Substitutions in a minibinder against a Euzebya VapC family toxin

The target is a type II toxin-antitoxin system VapC family toxin from Euzebya.

Target sequence: MAHDGVIADTDVVIDFLRGHGTGVGVVRDLLRGGRLLLSSITLFELTSGARTDADTAAVDAFSAGRVVPFGVGAAVSAGTVGRELRAAGTPIGAADTMIAGLCLHHGFALATGNRRHFLRVPGLVLHDA

Starting binder sequence: MDIDEMIAKAREAAEIFIAEQEAGLREYRREHAGSAGDPEVKAAIAKFRRTIEEALRLLARLD

Backbone model:
Amino acid sequence: MAHDGVIADTDVVIDFLRGHGTGVGVVRDLLRGGRLLLSSITLFELTSGARTDADTAAVDAFSAGRVVPFGVGAAVSAGTVGRELRAAGTPIGAADTMIAGLCLHHGFALATGNRRHFLRVPGLVLHDA
Amino acid sequence: MDIDEMIAKAREAAEIFIAEQEAGLREYRREHAGSAGDPEVKAAIAKFRRTIEEALRLLARLD
Repeated sequence: MAHDGVIADTDVVIDFLRGHGTGVGVVRDLLRGGRLLLSSITLFELTSGARTDADTAAVDAFSAGRVVPFGVGAAVSAGTVGRELRAAGTPIGAADTMIAGLCLHHGFALATGNRRHFLRVPGLVLHDA
Repeated sequence: MDIDEMIAKAREAAEIFIAEQEAGLREYRREHAGSAGDPEVKAAIAKFRRTIEEALRLLARLD
């Protein structure tokens, strides 16, 4: 499970839920393969963007059984990533840093449409999309 | 965001998850048919069933 799972970043999840964009196929394939995982950071972002009870219900149903919590180990890994990127002069956003740390802590690959940001993170494996 | 499309996509994802859990339960029961009375086996089956039930409740909210 942990080795096979792929964390889908918020942008590709939104593509899938909207039904358009390059993330649709990636997320669908991960779903069909039993490999789709979500970070709890993505759950936070989707929930905070929900405007109606119907939106929230859709987010809950979509995320059922596939959310990886952001725990202490992920927090340490994310903090380390953030420090390293700042020292290199190539910081990325806080949410991206936390997602990267979560992936590194668990050994998950990341599916994202924002490859440029995440290629800066040493050791992070990007899923072929 | 088109809410009808979002609901359809969420339903698809939940249905796939439920099918995977149902298949996992069937495989687990087959693998442990000889030890069905074992407390650990009973607990695992109960966990599959609770997980499926929760996912079904979430799916029902989309109706």

All structures and binding outcomes described here are computational predictions, not measurements.

(1) R61N is made in the starting design, the first reference. R61, in the binder's second helix, lies against target A57 and forms a salt bridge with target D60. Taken on its own, R61N appears to be neutral for predicted binding, and the reference is unchanged. The short, uncharged asparagine loses the salt bridge and only grazes A57, which suggests that this ion pair contributes little.

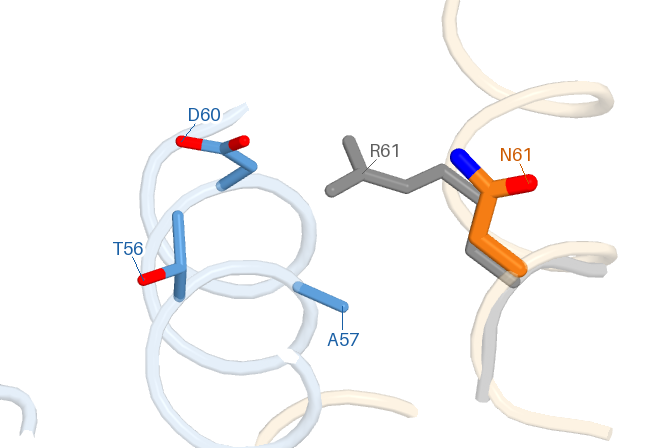
R61N near target T56, A57 and D60, with the old side chain in gray, the new one in orange and target residues in blue. Throughout, dashed lines are the polar contacts of just the one model drawn; the discussion ignores those that don't recur across predictions.

(2) E12Q+A14I alters the binder's first helix, where E12 forms a salt bridge with target R32 and A14 rests on target A61. This mutant is predicted to associate far less readily than the reference and is discarded. It has no reliable bound structure. Glutamine removes a negative charge and isoleucine adds branched bulk at a close contact, so either could be responsible.

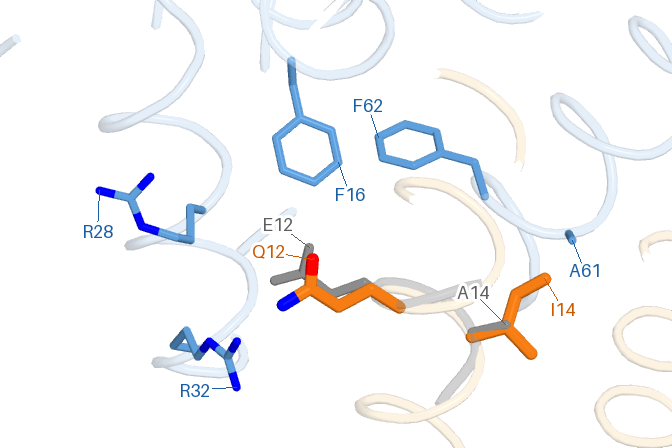
E12Q+A14I overlaid on the reference pose, with target F16, R28, R32, A61 and F62.

(3) K9L+F17Y replaces two first-helix residues: K9, which contacts target F16 and L17, and F17, which meets target G65 in a loop. Relative to the reference, the pair gives a better predicted binder, which becomes the new reference. L9 contacts target F16, Y17 lies against target A64 and G65, and binder A10 loses contact with target F62. Removing a positive charge near the target's arginines may help, but this mutant cannot separate the two substitutions.

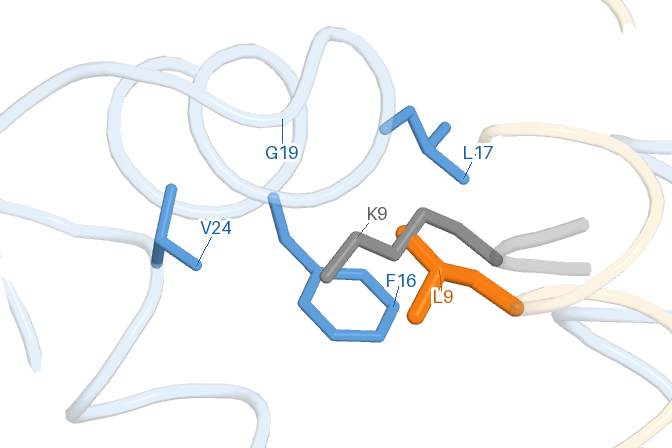
K9L with target F16, L17, G19 and V24.

(4) E12G removes the binder side chain that pairs with target R32. In this model, it leaves the binder far worse at binding the target and is not kept. No dependable pose is found. Loss of the salt bridge is a likely cause, although glycine may also destabilize the first helix.

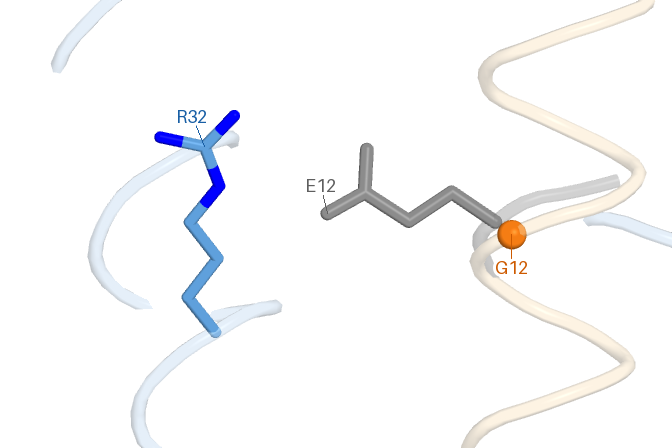
E12G with target R32.

(5) E5T changes a residue early in the binder's first helix that only brushes target G19. With this substitution, binding is expected to improve, and the mutant becomes the reference. T5 makes only glancing contact with target L17, R18 and G19. Nearby, binder I3 gains contact with target D55 and binder L9 with target L17, while binder M1 loses L17. The gain may come from a small resettling of this end of the helix, since the threonine's own contacts do not explain it.

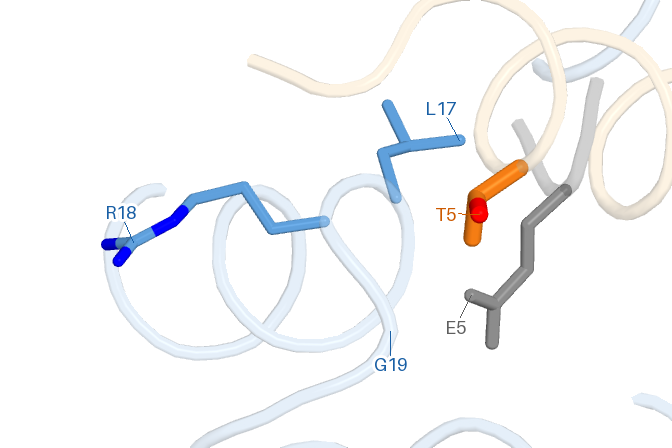
E5T with target L17, R18 and G19.

(6) I16L+L62M changes one residue in each binder helix. I16 lies against target L31 and R32, and L62 covers target A57, A58 and A61. Introducing the pair is predicted to lower binding sharply, and the reference stands. The model cannot place the mutant with confidence. Both substitutions preserve hydrophobic character, so side-chain shape probably matters at one or both sites.

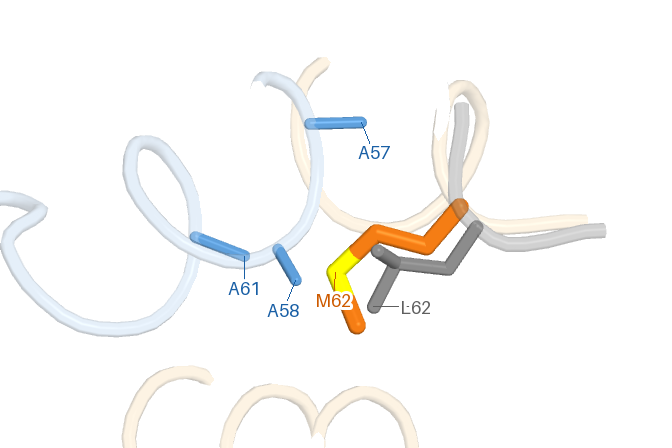
L62M with target A57, A58 and A61.

(7) Y17F restores the binder's original residue at a position where tyrosine contacts target A64 and G65. Taken on its own, Y17F appears to favor binding in the model, and it is carried forward. Phenylalanine touches the same residues, so the ring seems sufficient, and the hydroxyl may cost desolvation without finding a partner. This also suggests that K9L supplied the gain in mutant 3. The reference is now the starting design with E5T+K9L.

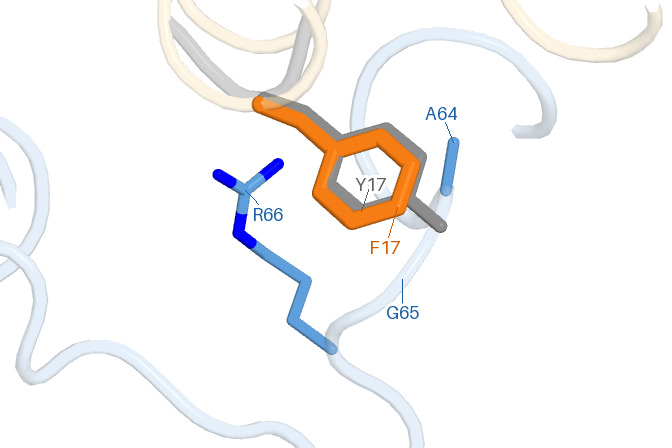
Y17F with target A64, G65 and R66.

(8) M6F+A13S alters the binder's first helix. M6 contacts target L17, D55 and A58, while A13 sits against target L31 and F62 and makes a backbone hydrogen bond to target R66. The mutant is predicted to associate much less readily than the reference and is dropped. Its binding mode is unresolved. A rigid ring may fit poorly in place of methionine, or a hydroxyl may be unwelcome against L31 and F62.

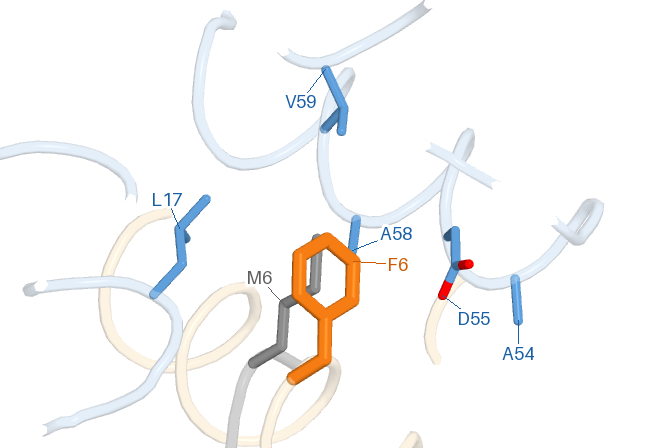
M6F with target L17, A54, D55, A58 and V59.

(9) L9F+R61V replaces binder L9, which contacts target F16 and L17, and binder R61, which contacts target A57 and pairs with target D60. Relative to the reference, the result is a far poorer predicted binder and is not retained. F9 touches target F16, G19 and R28 but no longer L17, and V61 scarcely reaches A57. Because R61N loses the same salt bridge harmlessly, suspicion falls on the bulky ring at position 9, although valine's low helix propensity could also contribute.

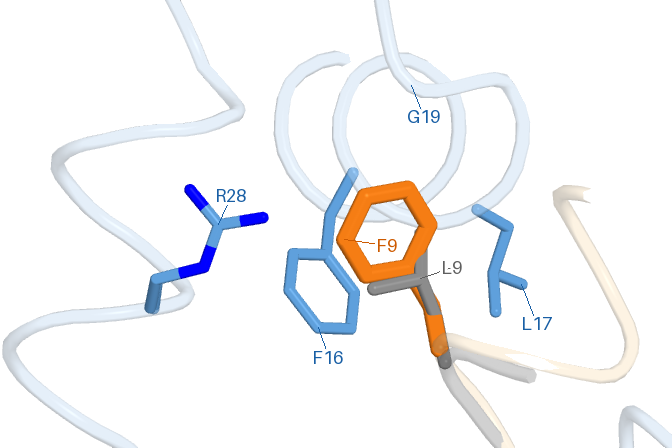
L9F with target F16, L17, G19 and R28.

(10) M6L+L58K changes binder M6, in contact with target L17, D55 and A58, and second-helix L58, in contact with target D60 and A61. In this model, the pair leaves the binder about as good at binding the target, and the reference is unchanged. L6 keeps L17 and A58 but loses D55. K58 retains the leucine's contacts and adds a salt bridge to D60. Both positions appear to allow some variation, unless a gain at one masks a loss at the other.

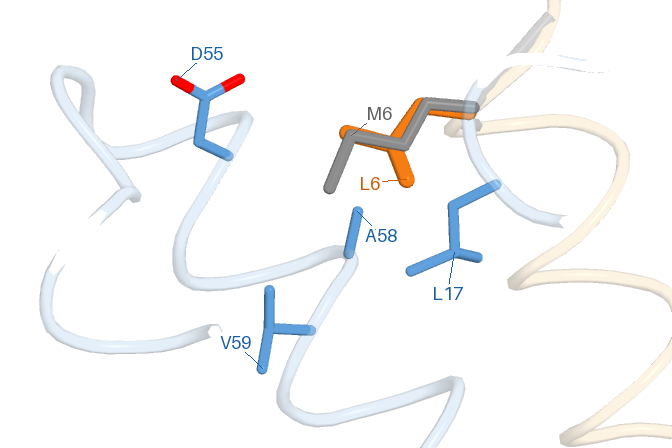
M6L with target L17, D55, A58 and V59.

(11) A13Q lengthens the binder side chain that faces target L31 and F62, at the residue whose backbone bonds to target R66. If it were made, binding would be expected to suffer severely, so alanine stays. No credible complex emerges. The helix probably approaches this hydrophobic patch too closely to admit a long polar side chain, which also makes A13S a plausible cause in mutant 8.

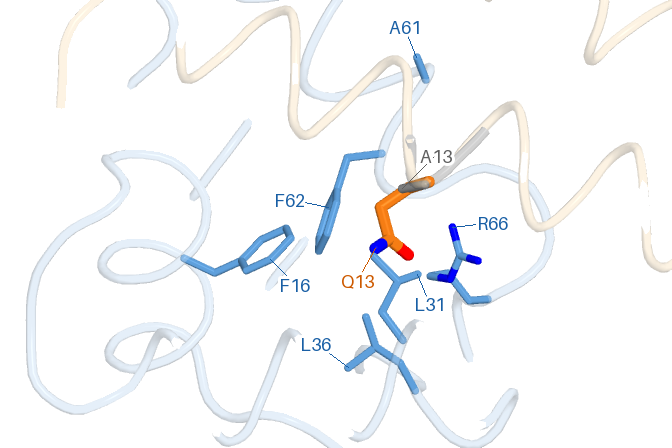
A13Q overlaid on the reference pose, with target F16, L31, L36, A61, F62 and R66.

(12) F17T replaces the binder ring that lies on target A64 and G65. Introducing it is predicted to lower binding greatly, and it is not adopted. T17 forms hydrogen bonds to the backbone of A64 and to target R66. Elsewhere, binder E12 gains a salt bridge to target R28 and binder A10 loses target F62. The new polar contacts apparently cannot replace a broad, flat ring against this loop.

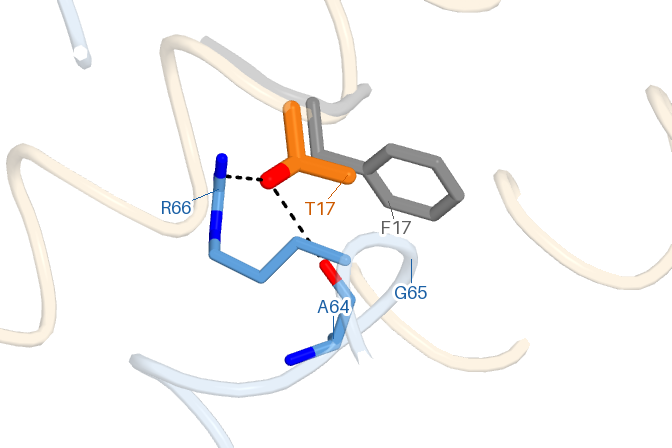
F17T with target A64, G65 and R66.

(13) L9N puts a polar amide in place of the binder leucine that contacts target F16 and L17. Taken on its own, L9N appears to favor predicted binding, and the mutant becomes the reference. N9 still touches F16 and now hydrogen bonds to the backbone of F16 and L17. Binder E12 gains contact with target L31 and binder R61 packs more closely on target D60, while binder M6 loses L17. Because a target helix ends here, the amide probably caps exposed backbone carbonyls, which leucine and phenylalanine cannot do and lysine is not seen to do.

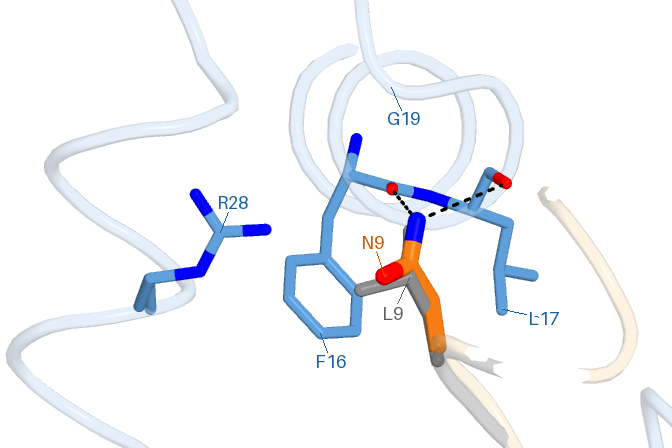
L9N with target F16, L17, G19 and R28.

(14) E20H+A44T changes first-helix E20, which only skims target L31 and G34, and second-helix A44, which has no persistent target contact. The mutant is predicted to associate about as readily as the reference and is not carried forward. H20 lies against target R32 and hydrogen bonds to its backbone, while T44 makes no lasting contact. Binder M6 regains target L17, but the packing of binder E12 on target L31 and of binder R61 on target D60 is lost. These changes may offset one another.

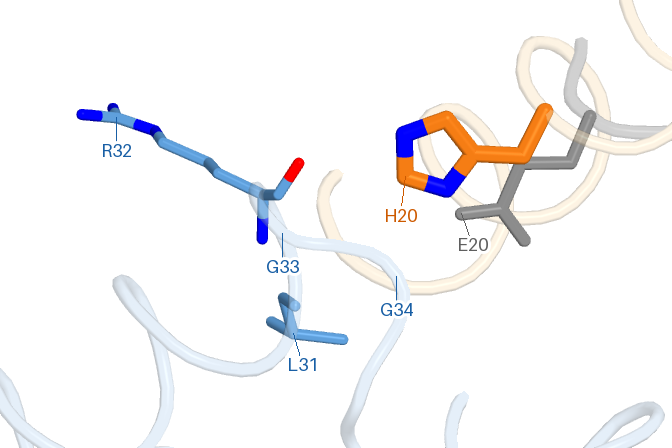
E20H, from E20H+A44T, with target L31, R32, G33 and G34.

(15) E20H is next made alone, again replacing the binder glutamate at the fringe of target L31 and G34. Relative to the reference, it gives a roughly equivalent predicted binder, and the reference stands. H20 makes the same contacts with target R32, while binder E12 loses target L31 and binder A13 loses its backbone bond to target R66. The histidine seems to trade one interaction for another, and comparison with mutant 14 suggests that A44T matters little.

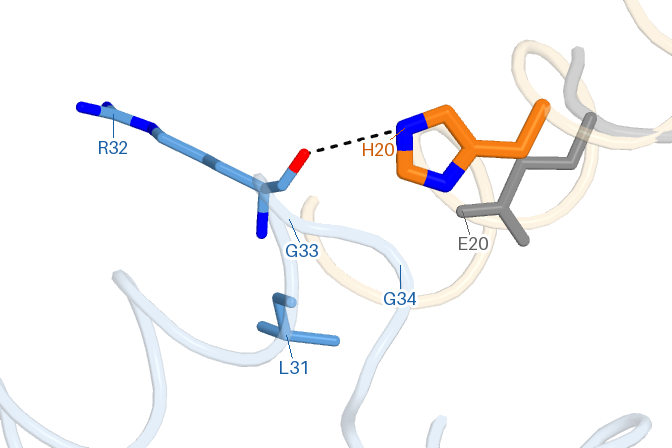
E20H alone, with target L31, R32, G33 and G34.

(16) E12N shortens and neutralizes the binder residue that contacts target L31 and pairs with target R32. In this model, it leaves the binder much worse at binding the target and is discarded. N12 has no salt bridge and hardly reaches L31. Binder A13 loses its bond to target R66 and binder I16 loses R32, although binder M6 regains target L17. Since asparagine keeps a polar side chain, this result and E12G together point to a need for glutamate's charge and reach, consistent with mutant 2.

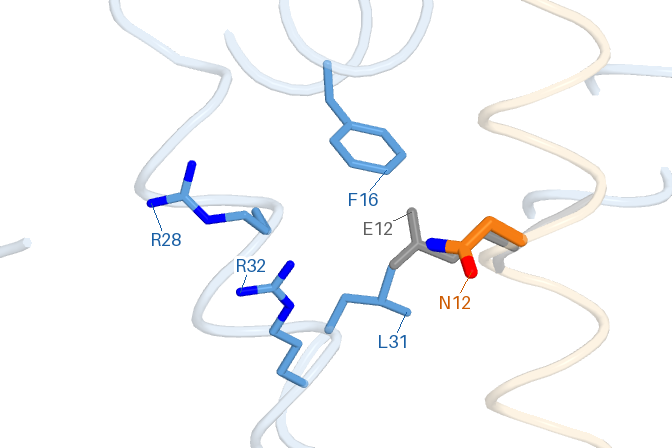
E12N with target F16, R28, L31 and R32.

(17) A10S+I16Y changes binder A10, which sits on target A58 and F62, and binder I16, which lies against target L31 and R32. With this pair, binding is expected to be compromised, though less severely than with E12N, and the reference is retained. Both new residues keep the old contacts, S10 adds a hydrogen bond to the backbone of A58, and binder M6 regains target L17. The contacts do not explain the decline. A partly buried hydroxyl at position 10 or excess bulk at position 16 could account for it.

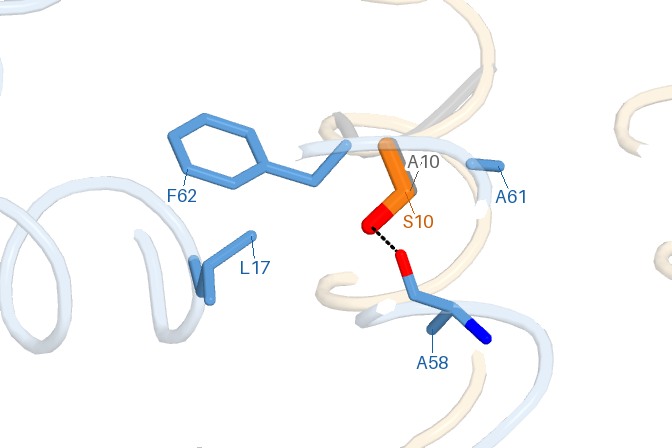
A10S with target L17, A58, A61 and F62.

(18) M6Q+A13W replaces binder M6, now in contact with target D55 and A58, and binder A13, which faces target L31 and F62 and bonds through its backbone to target R66. Introducing the pair is predicted to lower binding drastically, and it is not kept. The bound arrangement is uncertain. Given the result for A13Q, crowding by tryptophan is a likely cause, although M6Q is not tested separately.

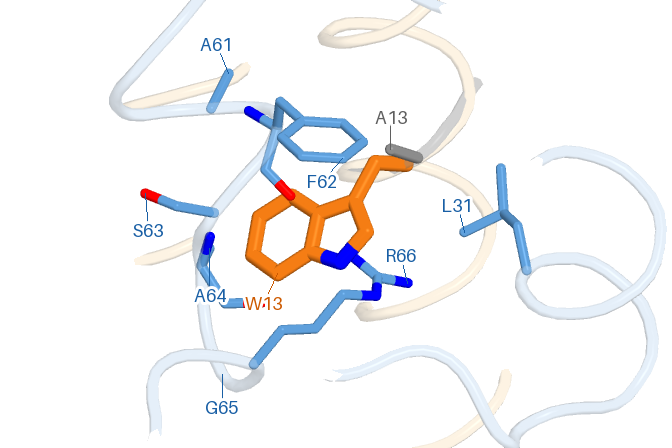
A13W overlaid on the reference pose, with target L31, A61, F62, S63, A64, G65 and R66.

The best design overall is mutant 13, which differs from the start by E5T+K9N. It is predicted to bind far better than the starting design, and its interface is modelled with confidence.

Final binder sequence: MDIDTMIANAREAAEIFIAEQEAGLREYRREHAGSAGDPEVKAAIAKFRRTIEEALRLLARLD

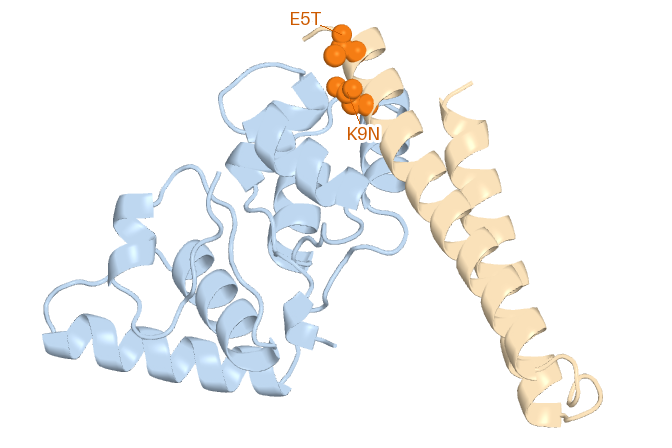
The final complex, with the target in pale blue, the binder in pale orange and the side chains that differ from the start as orange spheres.

Against this target, the predictions favor an interface carried mainly by the binder's first helix. They favor asparagine at position 9 to bond with the backbone of target F16 and L17, glutamate at 12 to pair with target R32, alanine at 13 to fit against target L31 and F62, and phenylalanine at 17 to cover target A64 and G65. Threonine is preferred to glutamate at position 5, for unclear reasons. Binder A10, A14, I16 and L62 supply further nonpolar contact and are best retained, although they are changed only in double mutants. Binder positions 20, 44 and 61 appear more permissive, as may 6 and 58.

The predictions disfavor removing the charge at position 12, enlarging position 13, replacing the ring at 17 with a small polar residue and, less certainly, placing an aromatic ring at 9. Added hydrogen bonds or salt bridges bring no predicted gain in the mutants at binder positions 10, 17, 20 and 58, so the models favor preserving the close fit over simply adding polar contacts.